Biochemist: The target is 50S ribosomal protein L7ae from Bacillaceae: MTQKQLNLLGLMQRAGRLTTGEELVVKSVQSGKAAAVVLAEDAGDAVKKKVTDKCRYYNVPVVQAGSREDLGAAVGKEMRVTLAILDEGFAKAFLKLSEGQESS

The starting nanobody, numbered sequentially, is: QVQLQESGGGSVQAGGSLRLSCVASGSNFENLDFDWYRQAPGKQRELVAGIIDEDITAYGDFVKGRFTISRDNAKNTVYLQMDSLKPEDTAVYYCAANDPSSPPDGPDYWGHGTQVTVSS

Modelled complex:
Amino acid sequence: MTQKQLNLLGLMQRAGRLTTGEELVVKSVQSGKAAAVVLAEDAGDAVKKKVTDKCRYYNVPVVQAGSREDLGAAVGKEMRVTLAILDEGFAKAFLKLSEGQESS
Amino acid sequence: QVQLQESGGGSVQAGGSLRLSCVASGSNFENLDFDWYRQAPGKQRELVAGIIDEDITAYGDFVKGRFTISRDNAKNTVYLQMDSLKPEDTAVYYCAANDPSSPPDGPDYWGHGTQVTVSS
Repeated sequence: MTQKQLNLLGLMQRAGRLTTGEELVVKSVQSGKAAAVVLAEDAGDAVKKKVTDKCRYYNVPVVQAGSREDLGAAVGKEMRVTLAILDEGFAKAFLKLSEGQESS
Repeated sequence: QVQLQESGGGSVQAGGSLRLSCVASGSNFENLDFDWYRQAPGKQRELVAGIIDEDITAYGDFVKGRFTISRDNAKNTVYLQMDSLKPEDTAVYYCAANDPSSPPDGPDYWGHGTQVTVSS
């Protein structure tokens, strides 16, 4: 995960527009509150599949980015396996960074 | 230590434009990220826009392309260009700064706020 992506997640956290925790993220996807979901690249395969399948079913974009430590640090917490972005403007900005994150 | 001073607020008719400025004093301007927030009477403070570096911006849903955040590192200044203003944009607008090395549990520095009033 790039520093720009981490800083943008921090902005979302400051704005109160992130939720974290697998159960809460899935609920936000099911209720239509999630505009996008971020999965840690080192999350377990079962969690990745569960979250990805829910996002696919509800047509919510999902991006794998960063480690559990990266996502945790972005929200000022311990390790986090997934985050939900609760705002379409922020989601668009994050997805744009993820589409252009190839730096090499 | 960073101090933030907003300016450029005032009264304008609906459909008009205002440009807010936020001058940061202290060291390390280029390493900080900046936000604009607003708070209308009886409402919670809400994010209007954020800028990371010179090229990463994000906006609240209510902005709908009407506002543009920018920064000028040479002048230690952050701007909010507000176009197509509506009466519901009436609020006190706050500049805020964030140190990326600090926990992201809220902005690290706040300005005093500047009043924006949009008349119908």

Structural biologist: All structures and binding effects here are computed, not measured.

Biochemist: Is S102→G, in the binder's CDR3, harmful or helpful?

Structural biologist: Neither, the predictions suggest. Neither residue makes steady contact with the target, so the starting design remains the current lead.

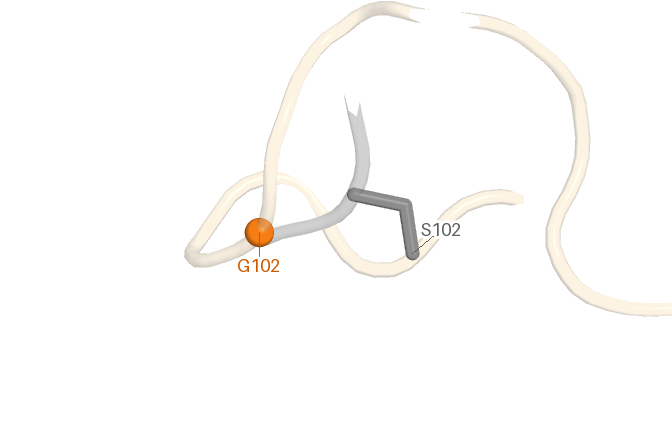
S102→G, with no target residue nearby; close-ups show old side chains in gray, new ones in orange and target residues in blue. The close-ups each come from a single predicted structure, whose polar contacts are dashed; the description keeps to bonds found in a majority of the models.

Biochemist: After D33→K + Y59→L + N98→W + P104→V, does the nanobody bind more or less avidly?

Structural biologist: Less avidly, by prediction, so the mutant is dropped. In the current lead, N98 hydrogen-bonds to target R14 and P104 rests against target A74. Tryptophan might crowd R14, but the mutant has no reliable pose, and no single mutation can be blamed.

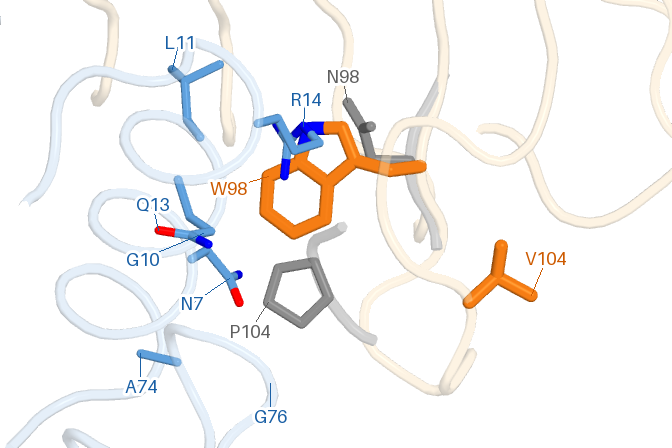
P104→V and N98→W, laid onto the earlier pose, near target R14 and A74.

Biochemist: Is binding gained or reduced with D35→E + Y59→V + P100→I + G106→L?

Structural biologist: Neither; predicted binding is about unchanged, and the current lead stays. In CDR1, E35 preserves the salt bridge to target R14 and reaches target L11, while I100 loses the proline's packing against target N7. Positions 59 and 106 still only graze the target.

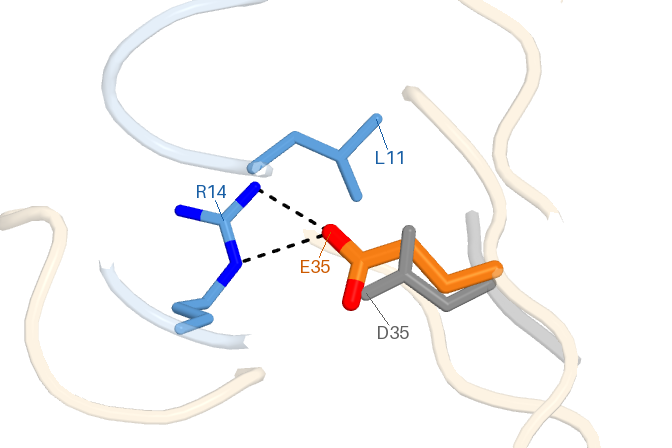
D35→E with target L11 and R14.

Biochemist: Does I56→Y, in CDR2, outperform the current lead?

Structural biologist: No, they are predicted to perform alike, so isoleucine stays. It packs against target K4 and L97, whereas tyrosine keeps only L97.

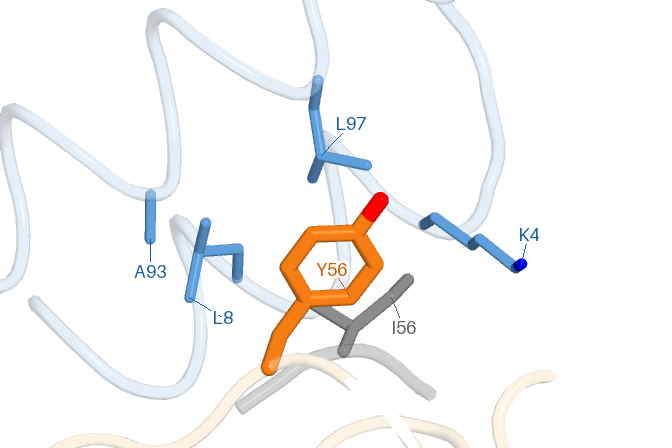
I56→Y with target K4, L8, A93 and L97.

Biochemist: Does E30→T + N98→I + P100→S improve the fit to the target?

Structural biologist: Yes, predicted binding improves, making this the current lead. I98 loses the hydrogen bond to target R14 but still packs against it. S100 replaces packing with a backbone hydrogen bond to target N7, binder S102 gains one to target Q3, and binder P104 shifts from target A74 to L6. Position 30 has no steady contact either way. CDR3 may be settling better against the helix, though the mutations can't be separated.

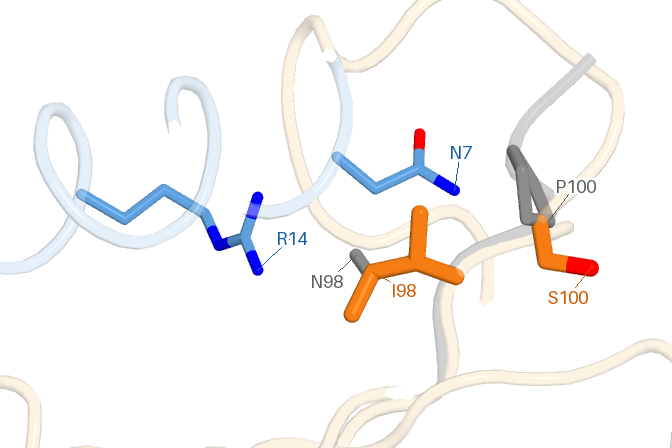
P100→S and N98→I with target N7 and R14, the old binder laid onto the new pose.

Biochemist: Is D53→G + I98→L + P104→N + D105→Y harmful or helpful?

Structural biologist: Apparently neither in the models, so it isn't kept. The binder loses D53's salt bridge to target K4, P104's packing on target L6 and G10, and S102's bond to target Q3. L98 still meets target R14, and Y105 newly lies against target A73 and A74, perhaps offsetting the losses.

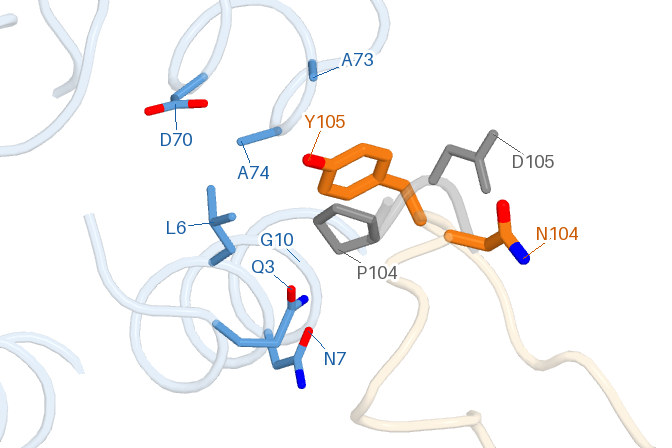
D105→Y and P104→N near target L6, G10, A73 and A74.

Biochemist: After G50→A + D53→F + S102→F, is binding tighter or looser?

Structural biologist: Modelled binding looks much the same, and the current lead stands. A50 packs against target L11, and F53 trades the salt bridge for packing on target K4 and N7. Meanwhile F102 loses the bond to target Q3, and binder I52 slips off target N7.

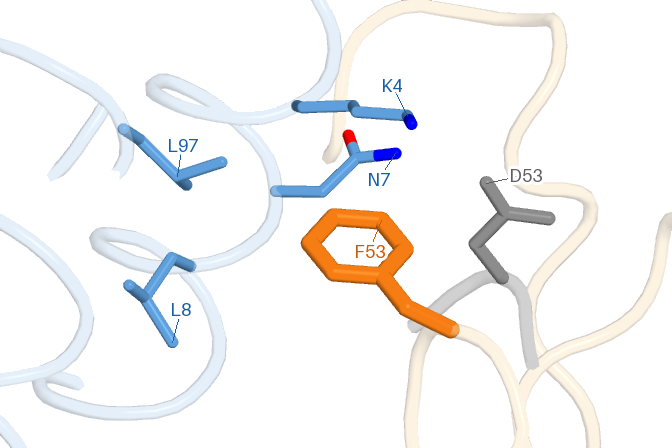
D53→F with target K4, N7, L8 and L97.

Biochemist: Is binding gained or reduced with I56→Y on the current lead?

Structural biologist: Gained, the models say, and it is carried forward. Here isoleucine contacts target L8 and L97, while tyrosine contacts L8 and A93, a nonpolar patch that plausibly suits a ring. The same mutation was neutral earlier, so its value seems to depend on the changes inherited since.

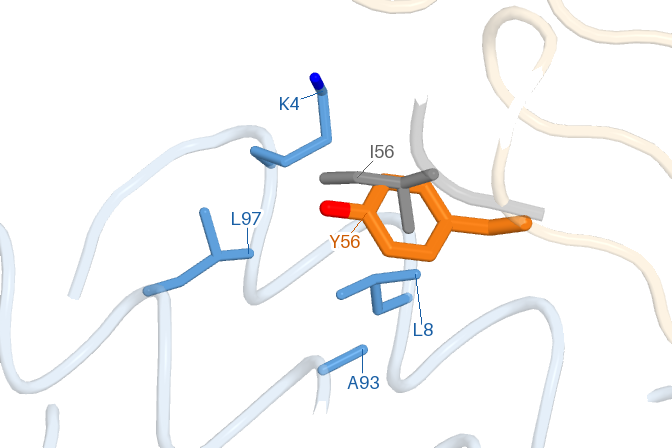
I56→Y with target K4, L8, A93 and L97.

Biochemist: Does the D105→Q mutant outperform the current lead?

Structural biologist: No, their predicted binding is similar, so it is set aside. Neither side chain steadily touches the target, and removing the charge alone makes little difference.

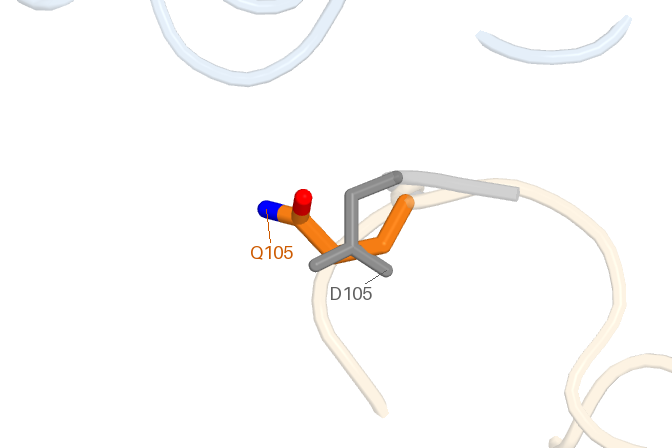
D105→Q, with no target residue close enough to draw.

Biochemist: Does D35→Y + D53→T + S101→G + G106→D improve complementarity?

Structural biologist: No, predicted binding worsens sharply, and it is discarded. The mutant has no dependable pose and lacks the acids that paired with target R14 and K4. Earlier mutants tolerated losing D53, so I suspect D35→Y, although the two CDR3 mutations could contribute.

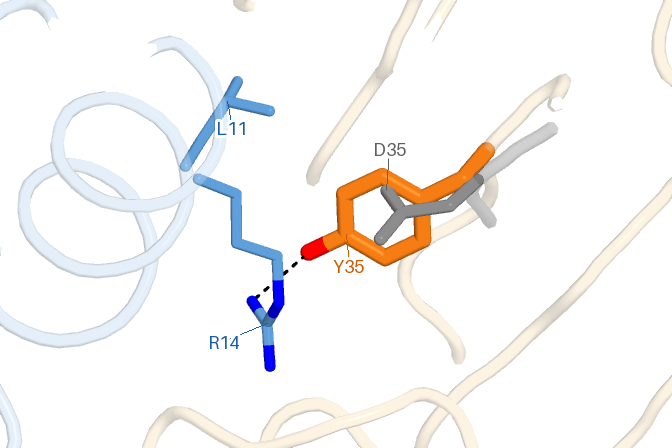
D35→Y with target L11 and R14.

Biochemist: Is D55→E + S101→H + P103→K + D105→Q harmful or helpful?

Structural biologist: Helpful, by prediction, and it becomes the current lead. K103 packs against target A73, where proline made no steady contact. H101 only brushes target Q3, as serine did, and positions 55 and 105 stay out of steady contact. The lysine is a plausible contributor, but it isn't tested alone.

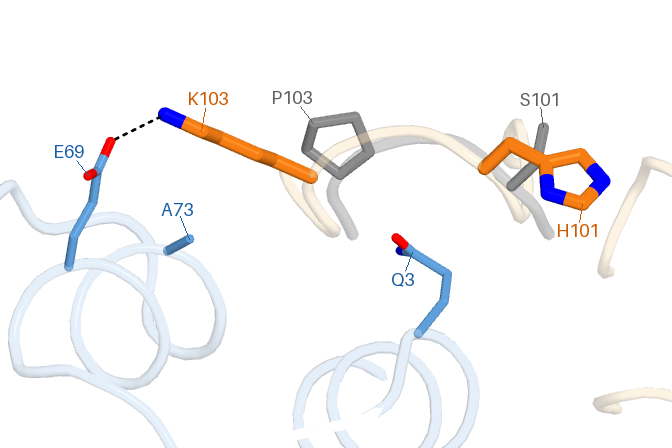
P103→K and S101→H with target Q3, E69 and A73.

Biochemist: After D33→A + Y56→W + A58→Q + P107→Y, does it bind more or less avidly?

Structural biologist: Far less avidly in the models, so it is rejected. In the current lead, Y56 lies against target K4, L8 and A93, and A58 against target L11 and F90. Larger residues may not fit there, but with several mutations and no trustworthy pose, that is conjecture.

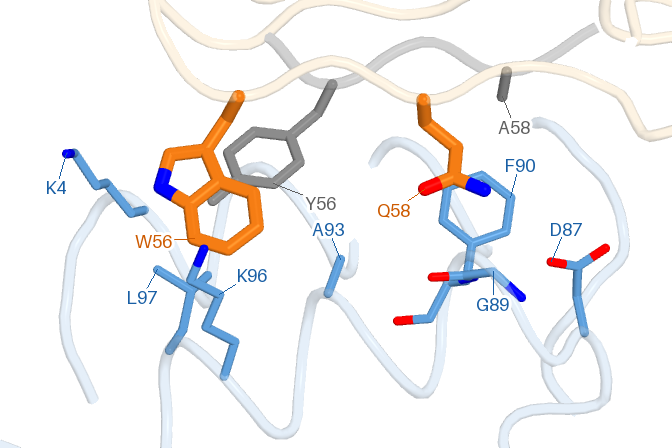
Y56→W and A58→Q near target K4, F90 and A93.

Biochemist: Is binding gained or reduced with D53→M + H101→N + S102→A?

Structural biologist: Neither, as computed, so nothing is kept. M53 packs against target K4 in place of the salt bridge, while binder Y56 loses that lysine. N101 still skims target Q3, and A102 retains the backbone bond to it, so the serine hydroxyl looks dispensable.

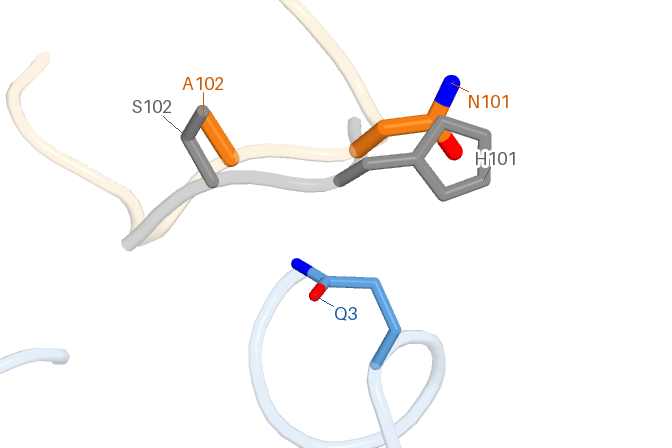
S102→A and H101→N with target Q3.

Biochemist: Does H101→R outperform the current lead?

Structural biologist: No, they are expected to bind alike, and histidine stays. Both only graze target Q3, so the added charge has no evident partner.

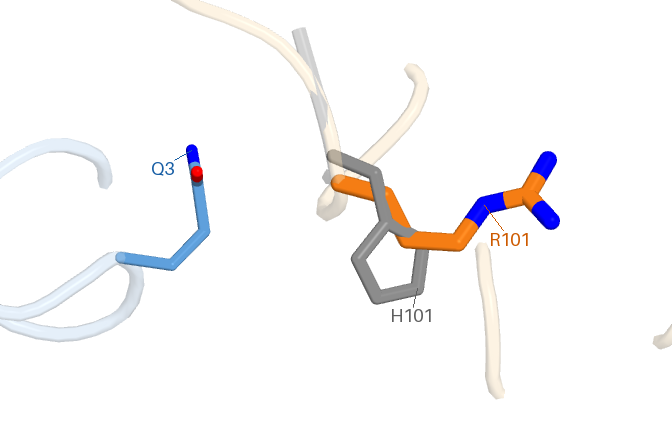
H101→R with target Q3.

Biochemist: Does I52→L, in CDR2, improve the fit?

Structural biologist: No, predicted binding worsens, so isoleucine stays. It packs against target N7 and L11; leucine keeps N7 and picks up K4 and L8, but loses L11. The two are equal in size, so branching, and the reach to L11, probably matter.

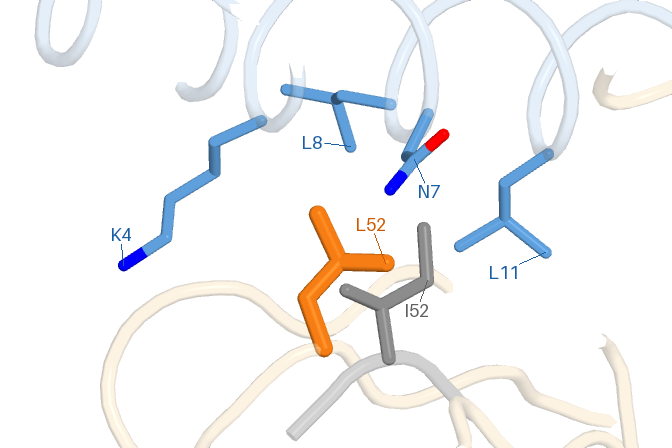
I52→L with target K4, N7, L8 and L11.

Biochemist: Is P104→I harmful or helpful?

Structural biologist: Helpful, the predictions indicate, and it is the new current lead. Proline packed against target L6, G10 and A74, yet isoleucine makes no steady contact. Instead, binder Q105 now packs on L6 and G10 and hydrogen-bonds to target N7. The gain seems indirect, with the loop rearranging to bring the glutamine in.

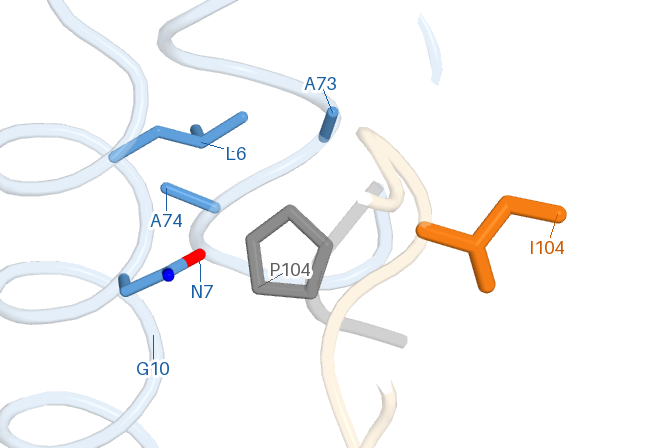
P104→I near target L6, N7, G10 and A74.

Biochemist: After H101→R + S102→G + G106→T, is binding tighter or looser?

Structural biologist: About the same, by prediction, so the current lead holds. R101 still grazes target Q3, G102 keeps the backbone bond to it, and T106 loses a faint touch on target R14. Binder I98 and Q105 gain contacts with R14, and S100 with Q3, but these bring no clear benefit.

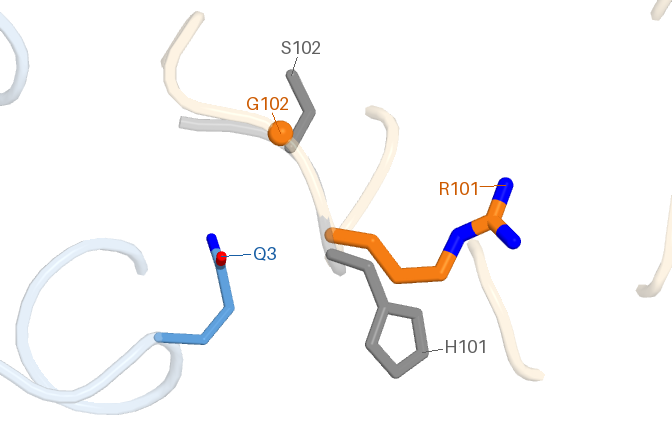
S102→G and H101→R with target Q3.

Biochemist: Which design is best overall?

Structural biologist: The one carrying E30→T + D55→E + I56→Y + N98→I + P100→S + S101→H + P103→K + P104→I + D105→Q. It has a confident modelled interface and is predicted to bind far better than the start: QVQLQESGGGSVQAGGSLRLSCVASGSNFTNLDFDWYRQAPGKQRELVAGIIDEEYTAYGDFVKGRFTISRDNAKNTVYLQMDSLKPEDTAVYYCAAIDSHSKIQGPDYWGHGTQVTVSS

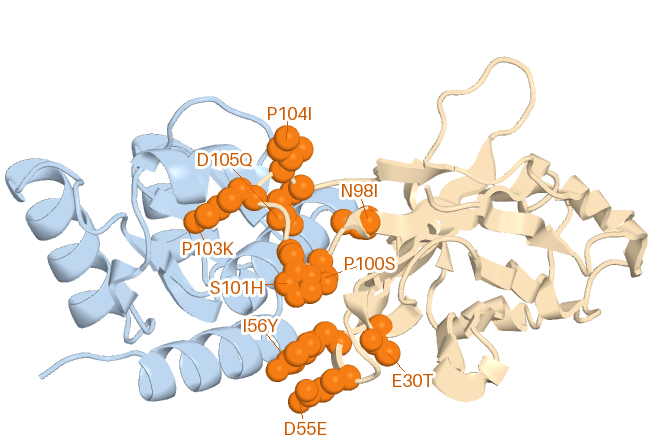
The final complex, with the target pale blue, the binder pale orange and side chains that differ from the start as orange spheres.

Biochemist: What does this target want from a binder?

Structural biologist: The predictions favor a nonpolar center with charged partners around it. Binder I52, Y56 and the small A58 cover target L8, L11, F90 and A93, while framework L47 rests on target R14 and A15. An acid at binder position 35 pairs with target R14. Binder D61 and K103 form salt bridges with target R17 and D70, and D53 forms one with target K4, though that looks replaceable.

In CDR3, they favor backbone hydrogen bonds from positions 100 and 102 to target N7 and Q3, and a glutamine at 105 brought against target L6, N7 and G10 by isoleucine in place of proline at 104. Position 101 looks permissive. Avoid leucine at 52, and be wary of tyrosine at 35, tryptophan at 56 or 98, and glutamine at 58, although those were only tried alongside other mutations.